User: The target is an RrF2 family transcriptional regulator from Cedecea.

Target sequence: MIISSRHDVALAFLIHLAGENKSVAKIAHNTGSSLSNMEHTATVLRHAGLITSIRGKTGGYALTRSLEQITVGDIFDAVGTETKRRGYGLFDEIHRRLKDVAVSDLLARRSCTK

Starting nanobody: QVQLVESGGGLVQAGGSLRLSCGASGTFDSIIIMGWYRQASGKQRELVASIEDSGSPYYADSVKGRFTISRDNAKNTVYLQMNSLKPEDTAVYYCKAVIRIGGSFNPYWGQGTQVTVSS

Folding the sequences together gives this model.
Amino acid sequence: MIISSRHDVALAFLIHLAGENKSVAKIAHNTGSSLSNMEHTATVLRHAGLITSIRGKTGGYALTRSLEQITVGDIFDAVGTETKRRGYGLFDEIHRRLKDVAVSDLLARRSCTK
Amino acid sequence: QVQLVESGGGLVQAGGSLRLSCGASGTFDSIIIMGWYRQASGKQRELVASIEDSGSPYYADSVKGRFTISRDNAKNTVYLQMNSLKPEDTAVYYCKAVIRIGGSFNPYWGQGTQVTVSS
């Protein structure tokens, strides 16, 4: 698998913040992921600077930049790569080709109604 | 404009210590996260440590217990105290900050400072 479940969870987390700030619990519910997994993902994304916590009544998280500005490379930088994965050229090439792809471009290619 | 200025790198023997600092200057509203990444020759850049404006830190497993990140919000400065240095800590260390200006949050990077740990 060229992208682990952690990369997919991070991507889903970011997508579910587009257009509306949300709590971790709401995102976990919407994605079908455990609350603990999503809390870990939030910590990773927050320390990568891709999300920020919101104080106040609604609470939750917001994107720091739009999905047009957040790239697949930003997700790779935040989540990292399994230290035991010994892929030789293939995963490095995939990373190199995807790193500049905006998250919004992934959504546009699906051509779903928004 | 916003600039990040790093200092404190250099050459040190294994087991030694260095303290990196990074100051943010310019016009901005706030800095939500500051941290350090490193890139060894031929490797991908990796997060070393970061610290929120609240003071809550995060460390890579490879540096826990050896490195301490701290932040002086009044000076807009982040510090990385690196103890018990090993040759595998040799890398260019980059300061990163995510900074709010108006309604926008943007990442900013320093130029990098070389840390070399000799055996």
């Amino acid at each position: 698998m060229i992208i682990s479940s952690r990369h997919d969870v991070a991507l889903a987390f970011l997508i579910h913040l587009a257009g509306e700030n949300k709590s971790v619990a709401k995102i976990a519910h919407n994605t079908g992921s455990s609350l603990s997994n999503m809390e870990h993902t939030a910590t990773v994304l927050r320390h990568a600077g891709l999300i920020t916590s919101i104080r106040g009544k609604t609470g939750g998280y917001a994107l720091t930049r739009s999905l047009e500005q957040i790239t697949v490379g930003d997700i790779f930088d935040a989540v990292g790569t399994e230290t035991k994965r010994r892929g030789y050229g293939l995963f490095d090439e995939i990373h190199r080709r995807l790193k500049d792809v905006a998250v919004s471009d992934l959504l546009a290619r699906r051509s779903c109604t928004k | 404009q916003v600039q990040l200025v790093e200092s404190g790198g250099g050459l040190v023997q294994a087991g030694g210590s260095l303290r990196l600092s990074c100051g943010a200057s310019g016009t901005f509203d706030s800095i939500i996260i500051m941290g350090w990444y490193r890139q060894a020759s031929g490797k991908q850049r990796e997060l070393v440590a970061s610290i929120e404006d609240s003071g809550s830190p995060y460390y890579a497993d490879s540096v826990k217990g050896r490195f301490t990140i701290s932040r002086d919000n009044a000076k807009n400065t982040v510090y990385l105290q690196m103890n018990s240095l090993k040759p595998e800590d040799t890398a260019v260390y980059y300061c990163k900050a995510v900074i709010r200006i108006g309604g926008s949050f943007n990442p900013y990077w320093g130029q990098g400072t070389q840390v070399t740990v000799s055996s």

Expert: All structures and outcomes here are computed predictions, not experimental measurements.

User: With each chain numbered sequentially, is Ser50Tyr/Ser56Thr/Asn106Asp in the binder tolerated without loss of affinity?

Expert: No, predicted affinity falls sharply, so the starting design remains the parent sequence. In CDR2, Ser50 originally nestles against the target's His47 and hydrogen-bonds to it, while Ser56 grazes it. Asn106 in CDR3 has no stable contact. The variant cannot be placed reliably, so crowding by the bulky tyrosine is only a possible cause.

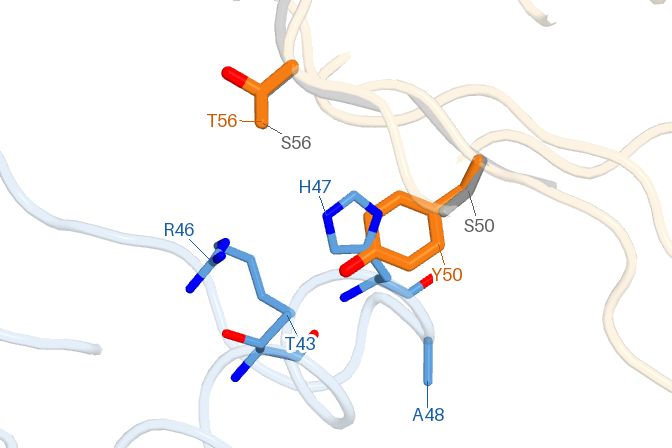
Ser50Tyr/Ser56Thr overlaid on the parent's pose, with old side chains gray, new ones orange, and target residues Thr43, Arg46, His47 and Ala48 blue. Each close-up shows one of several predicted models, with close polar atoms joined by dashes; the description keeps to bonds found in a majority of the models.

User: Is Gly102Arg predicted to strengthen or weaken binding?

Expert: Neither; predicted binding stays about the same, and the parent sequence is kept. This CDR3 position makes no lasting contact with the target as either glycine or arginine.

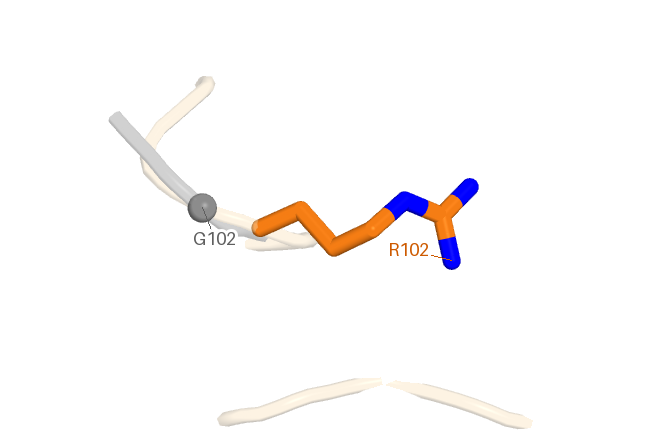
Gly102Arg, with no target residue near enough to show.

User: True or false: Ile33Val/Gly102Arg/Phe105Tyr makes the nanobody a weaker binder.

Expert: False, it is predicted to bind far more strongly and becomes the parent sequence. Val33 in CDR1 rests on the target's His47 as isoleucine did, and Arg102 still has no partner. In CDR3, Phe105 lay against the target's Thr52 and Thr64, whereas Tyr105 keeps only Thr64. These contacts do not explain the gain, and no single replacement can take the credit.

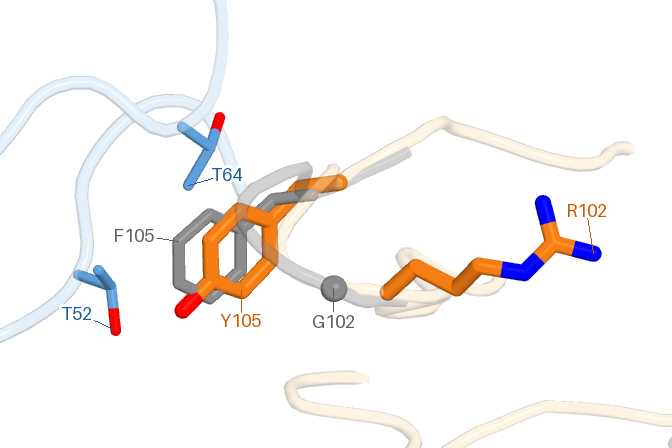
Phe105Tyr/Gly102Arg with target residues Thr52 and Thr64.

User: Does Ile32Leu/Asp53Ser/Pro57Thr lose affinity for the target?

Expert: No, it gains predicted affinity and is carried forward. In CDR1, Ile32 only brushed the target's Thr52 and Thr64, while Leu32 settles onto Thr52. In CDR2, position 53 still has no steady contact and position 57 still skims the target's His47. Framework residues Gln44, Arg45 and Leu47 gain packing against the target's Thr81, Asp77 and His47, respectively, while binder Tyr58 leaves target Thr43. The benefit may therefore come from a broader adjustment of fit.

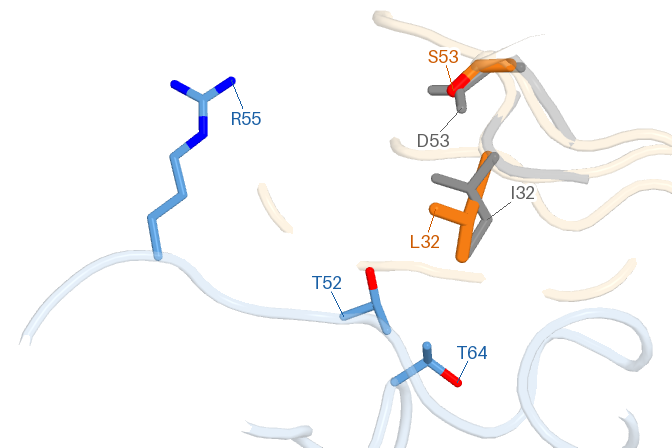
Ile32Leu/Asp53Ser with target residues Thr52, Arg55 and Thr64.

User: Briefly: Tyr105Asn and binding?

Expert: It impairs predicted binding, so Tyr105 stays. Asparagine keeps the contact with the target's Thr64 and adds a hydrogen bond to its backbone, but binder Leu32 comes away from target Thr52. An extra hydrogen bond need not improve the interface as a whole.

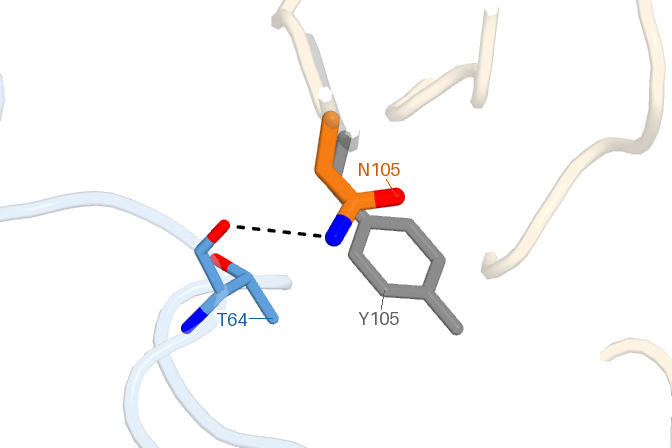
Tyr105Asn with target residue Thr64.

User: Is Ser50Thr/Ser56His/Val98Thr tolerated without loss of affinity?

Expert: No, much of the predicted affinity is lost, and the parent sequence stands. Both serines hydrogen-bond to the target's His47 in the parent, with Ser50 also reaching its backbone. Thr50 merely leans on that histidine, and His56 has no stable contact. Thr98 in CDR3 sits against the target's Gly49 as valine did, but the framework packing gained in round four disappears. The broken hydrogen bonds are a plausible cause.

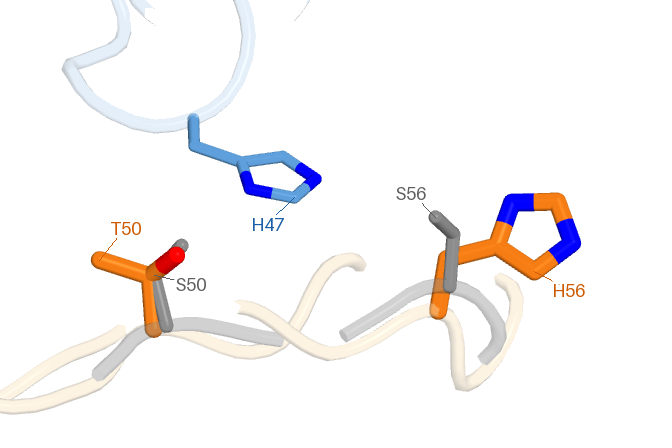
Ser50Thr/Ser56His with target residue His47.

User: Is Tyr58Leu predicted to strengthen or weaken binding?

Expert: It is predicted to strengthen it, and Leu58 joins the parent sequence. This CDR2 tyrosine lay against the target's Val44 and His47; leucine keeps only His47. Framework contacts also thin out: Arg45 loses its packing against target Asp77, and Leu47 loses its contact with target His47 and a backbone hydrogen bond to Asp77. Those losses do not explain a gain, though a smaller hydrophobic side chain may fit better beside the histidine.

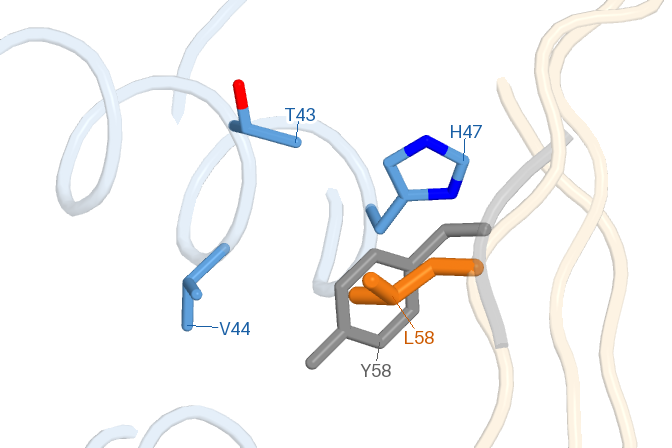
Tyr58Leu with target residues Thr43, Val44 and His47.

User: True or false: Thr57Pro/Leu58Tyr/Ser104Glu weakens binding.

Expert: True, modelled binding is weaker, and the variant is dropped. The restored Tyr58 touches the target's Thr43 as well as His47, but binder Ser56 loses its hydrogen bond to His47. Position 57 still only grazes the target, and position 104 in CDR3 remains unengaged. This fits the previous round's preference for leucine, without isolating it.

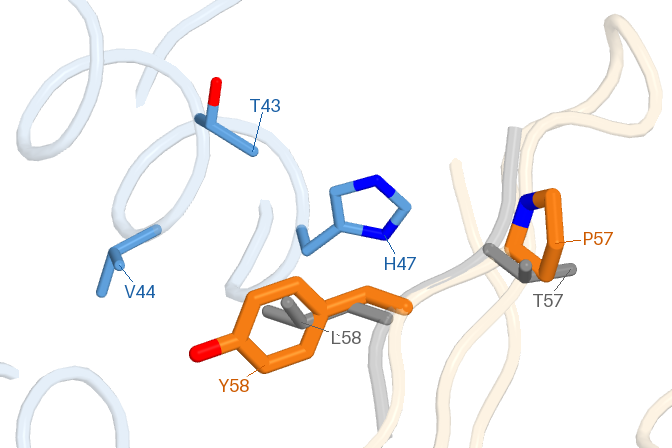
Leu58Tyr/Thr57Pro with target residues Thr43, Val44 and His47.

User: Does Tyr105Glu lose affinity for the target?

Expert: Yes, the predicted loss is large, so tyrosine is retained. Glutamate leaves the target's Thr64 for Thr52, which it touches and hydrogen-bonds to. Meanwhile binder Leu32 loses Thr52, and binder Seru200b56 loses its bond to target His47. Glutamate may displace useful contacts while paying to strip water from its charge.

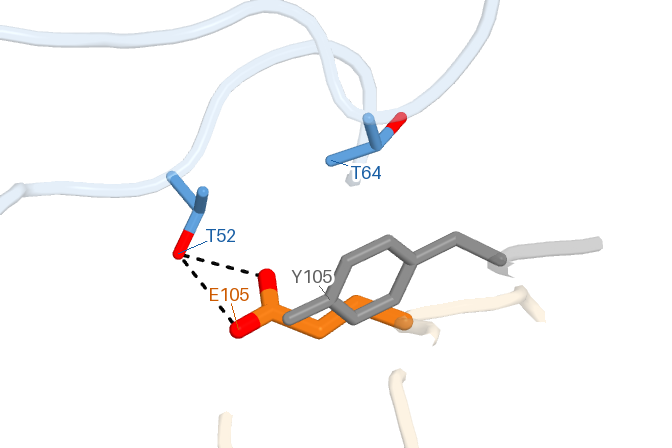
Tyr105Glu with target residues Thr52 and Thr64.

User: Briefly: Ser56Gly/Leu58Phe/Pro107Ser and binding?

Expert: It severely impairs predicted binding and is not kept. Gly56 lacks the hydroxyl that can bond to the target's His47, while Phe58 spreads beyond His47 onto the target's Thr43 and Val44. In CDR3, Ser107 trades proline's packing against target Arg65 for a hydrogen bond. Adding glycine and removing proline could also loosen the loops, but the effects cannot be separated.

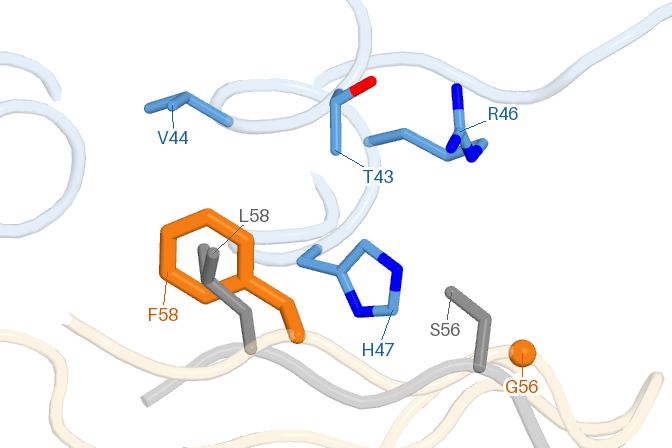
Leu58Phe/Ser56Gly with target residues Thr43, Val44, Arg46 and His47.

User: Is Leu32Ile tolerated without loss of affinity?

Expert: Yes, predicted affinity is essentially unchanged, and the parent sequence keeps Leu32. Isoleucine gives up leucine's firmer contact with the target's Thr52 for a light touch on Thr52 and Thr64. That packing apparently matters little here, which cautions against crediting it for round four.

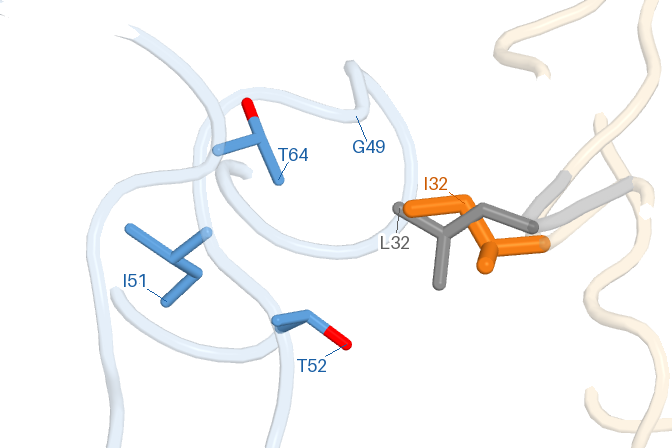
Leu32Ile with target residues Gly49, Ile51, Thr52 and Thr64.

User: Is Leu58Ser predicted to strengthen or weaken binding?

Expert: It is predicted to weaken it, so Leu58 stays. Both residues touch the target's His47, but serine offers much less nonpolar surface. Since tyrosine also fares worse than leucine, the position seems to prefer a medium-sized hydrophobic group.

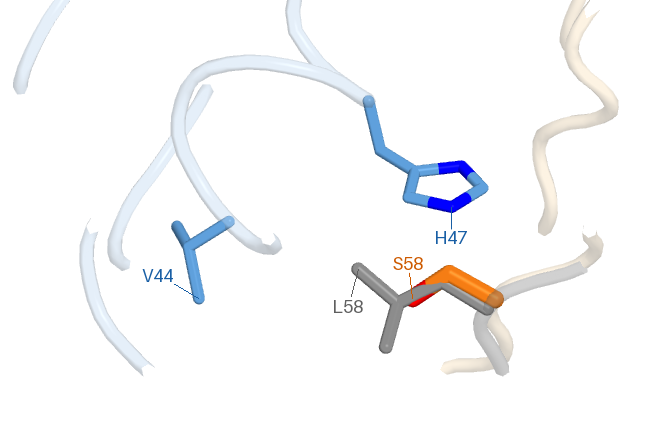
Leu58Ser with target residues Val44 and His47.

User: True or false: Glu52Gln/Asn106Glu/Pro107Phe makes the nanobody a weaker binder.

Expert: True, predicted binding weakens, and the parent sequence is unchanged. Glu52 in CDR2 lies against the target's Arg46 and His47, forming a salt bridge with the first and a hydrogen bond with the second. Neutral glutamine keeps only the His47 packing, and binder Ser56 loses its hydrogen bond too. Position 106 gives up a faint contact with target Arg65, while Phe107 reaches beyond Arg65 to the target's Gly49 and Leu50. The added packing may not repay the lost polar interactions.

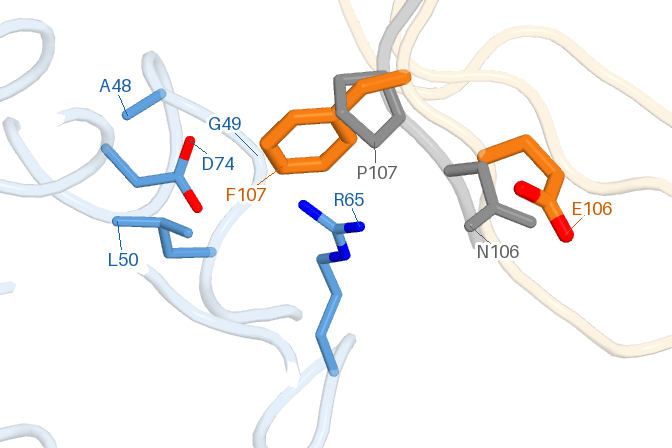
Pro107Phe/Asn106Glu with target residues including Gly49, Leu50 and Arg65.

User: Does Ser50Gly lose affinity for the target?

Expert: Yes, computed affinity drops, and Ser50 is retained. Glycine loses serine's hydrogen bond to the target's His47 and hardly reaches it, and binder Glu52 stops bonding to it as well. Binder Ser56 gains a backbone hydrogen bond to His47 and binder Leu58 meets target Val44, apparently without compensating. This lone replacement suggests that the serine side chain helps organize the site.

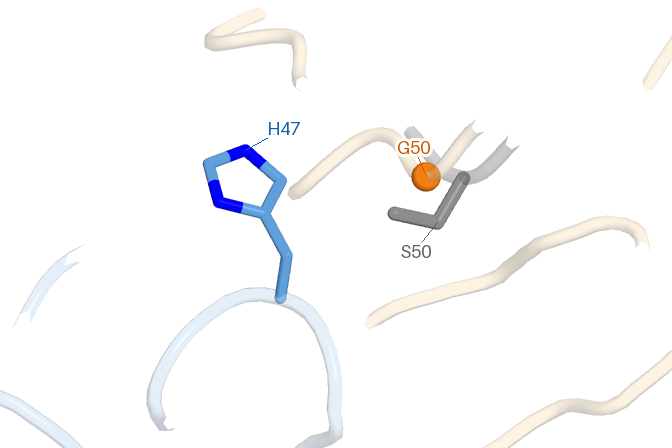
Ser50Gly with target residue His47.

User: Briefly: Tyr105Asn and binding, now that the parent sequence carries Leu58?

Expert: There is no clear predicted effect, and Tyr105 stays. Asparagine again touches the target's Thr64 and bonds to its backbone. Binder Leu32 again leaves target Thr52, but this time picks up Thr64. That might explain the milder result than in round five, and it shows why a replacement must be judged in its sequence context.

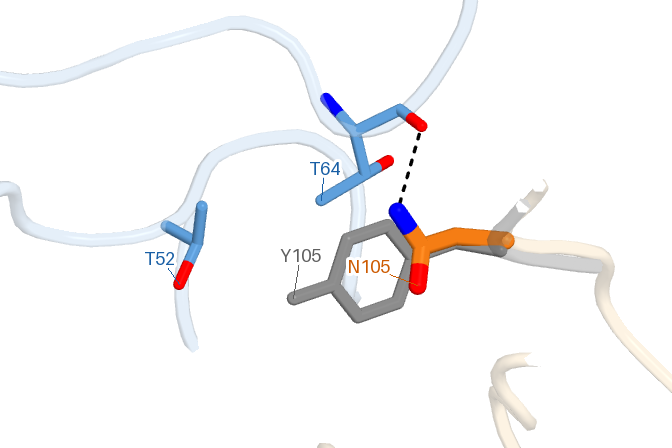
Tyr105Asn with target residues Thr52 and Thr64.

User: Is Val33Ile/Ser50Asn/Val98Asn tolerated without loss of affinity?

Expert: No, predicted affinity falls steeply, and the variant is set aside. In the parent sequence, Val33 and Ser50 sit against the target's His47, with serine hydrogen-bonding to it, and Val98 covers the target's Gly49. The variant has no dependable bound arrangement, so disruption of these neighboring contacts is only an inference.

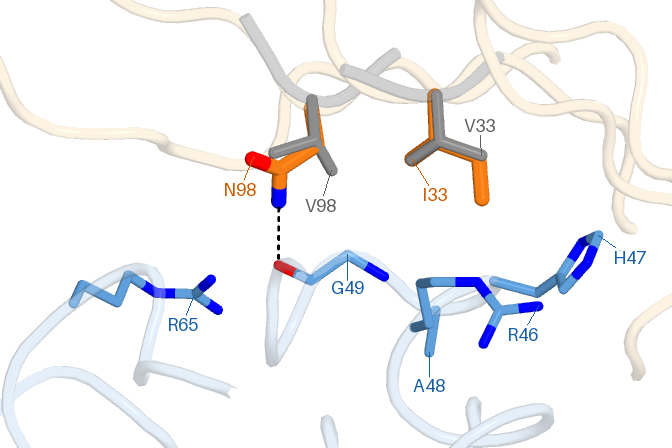
Val33Ile/Val98Asn with target residues Arg46, His47, Ala48, Gly49 and Arg65.

User: Is Glu52Ile/Thr57Trp/Pro107Asp predicted to strengthen or weaken binding?

Expert: It is predicted to weaken it greatly, so the parent sequence stands. Isoleucine cannot reproduce glutamate's salt bridge to the target's Arg46 or its hydrogen bond to His47. Tryptophan adds bulk where threonine only skimmed His47, and aspartate replaces the proline resting on target Arg65. Any of these could contribute, but the variant's placement is too uncertain to describe new contacts.

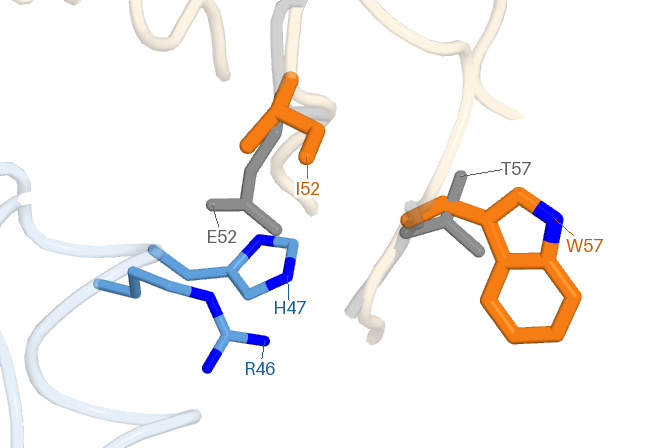
Glu52Ile/Thr57Trp overlaid on the parent's pose, with target residues Arg46 and His47.

User: Which design comes out best overall?

Expert: The design from round seven, which carries Ile32Leu/Ile33Val/Asp53Ser/Pro57Thr/Tyr58Leu/Gly102Arg/Phe105Tyr. It is predicted to bind far better than the starting nanobody, with a confidently modelled interface.

Final sequence: QVQLVESGGGLVQAGGSLRLSCGASGTFDSILVMGWYRQASGKQRELVASIESSGSTLYADSVKGRFTISRDNAKNTVYLQMNSLKPEDTAVYYCKAVIRIRGSYNPYWGQGTQVTVSS

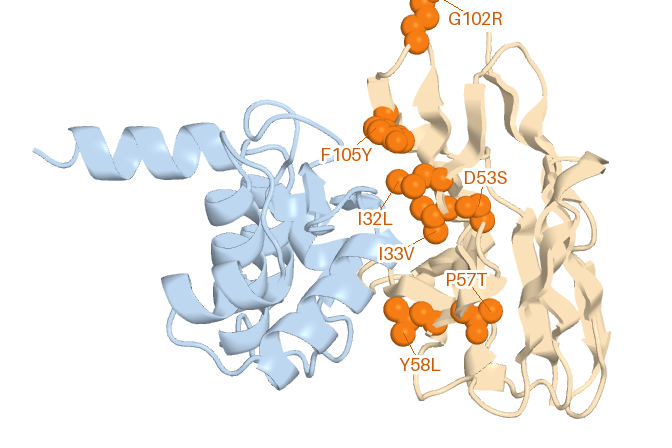
The whole final complex, with the target pale blue, the binder pale orange and side chains that differ from the start as orange spheres.

User: What does this target want from a binder?

Expert: The predictions favor a close fit around the target's helical His47: small hydrogen-bonding serines at binder positions 50 and 56, moderate hydrophobic bulk from Val33 and Leu58, and an acidic Glu52 that also pairs with target Arg46. Ser50 and Leu58 have the clearest support, because they are varied alone.

In CDR3, Lys96 bonds to the backbone of target Ala48, while Val98, Tyr105 and Pro107 rest on the target's loop residues Gly49, Thr64 and Arg65, respectively. From the framework, Arg45 forms a salt bridge with target Asp77, Tyr37 lies against that aspartate, and Gln44 meets target His95, though no round varies these three or Lys96.

The predictions disfavor glycine at binder position 50, tyrosine or serine at 58, and glutamate at 105. Less directly, combined replacements argue against enlarging Ser50, removing the charge of Glu52, making Val98 polar, or replacing Ser56 or Pro107. Overall, they favor preserving the hydrogen bonds around the target's His47 over adding contacts elsewhere.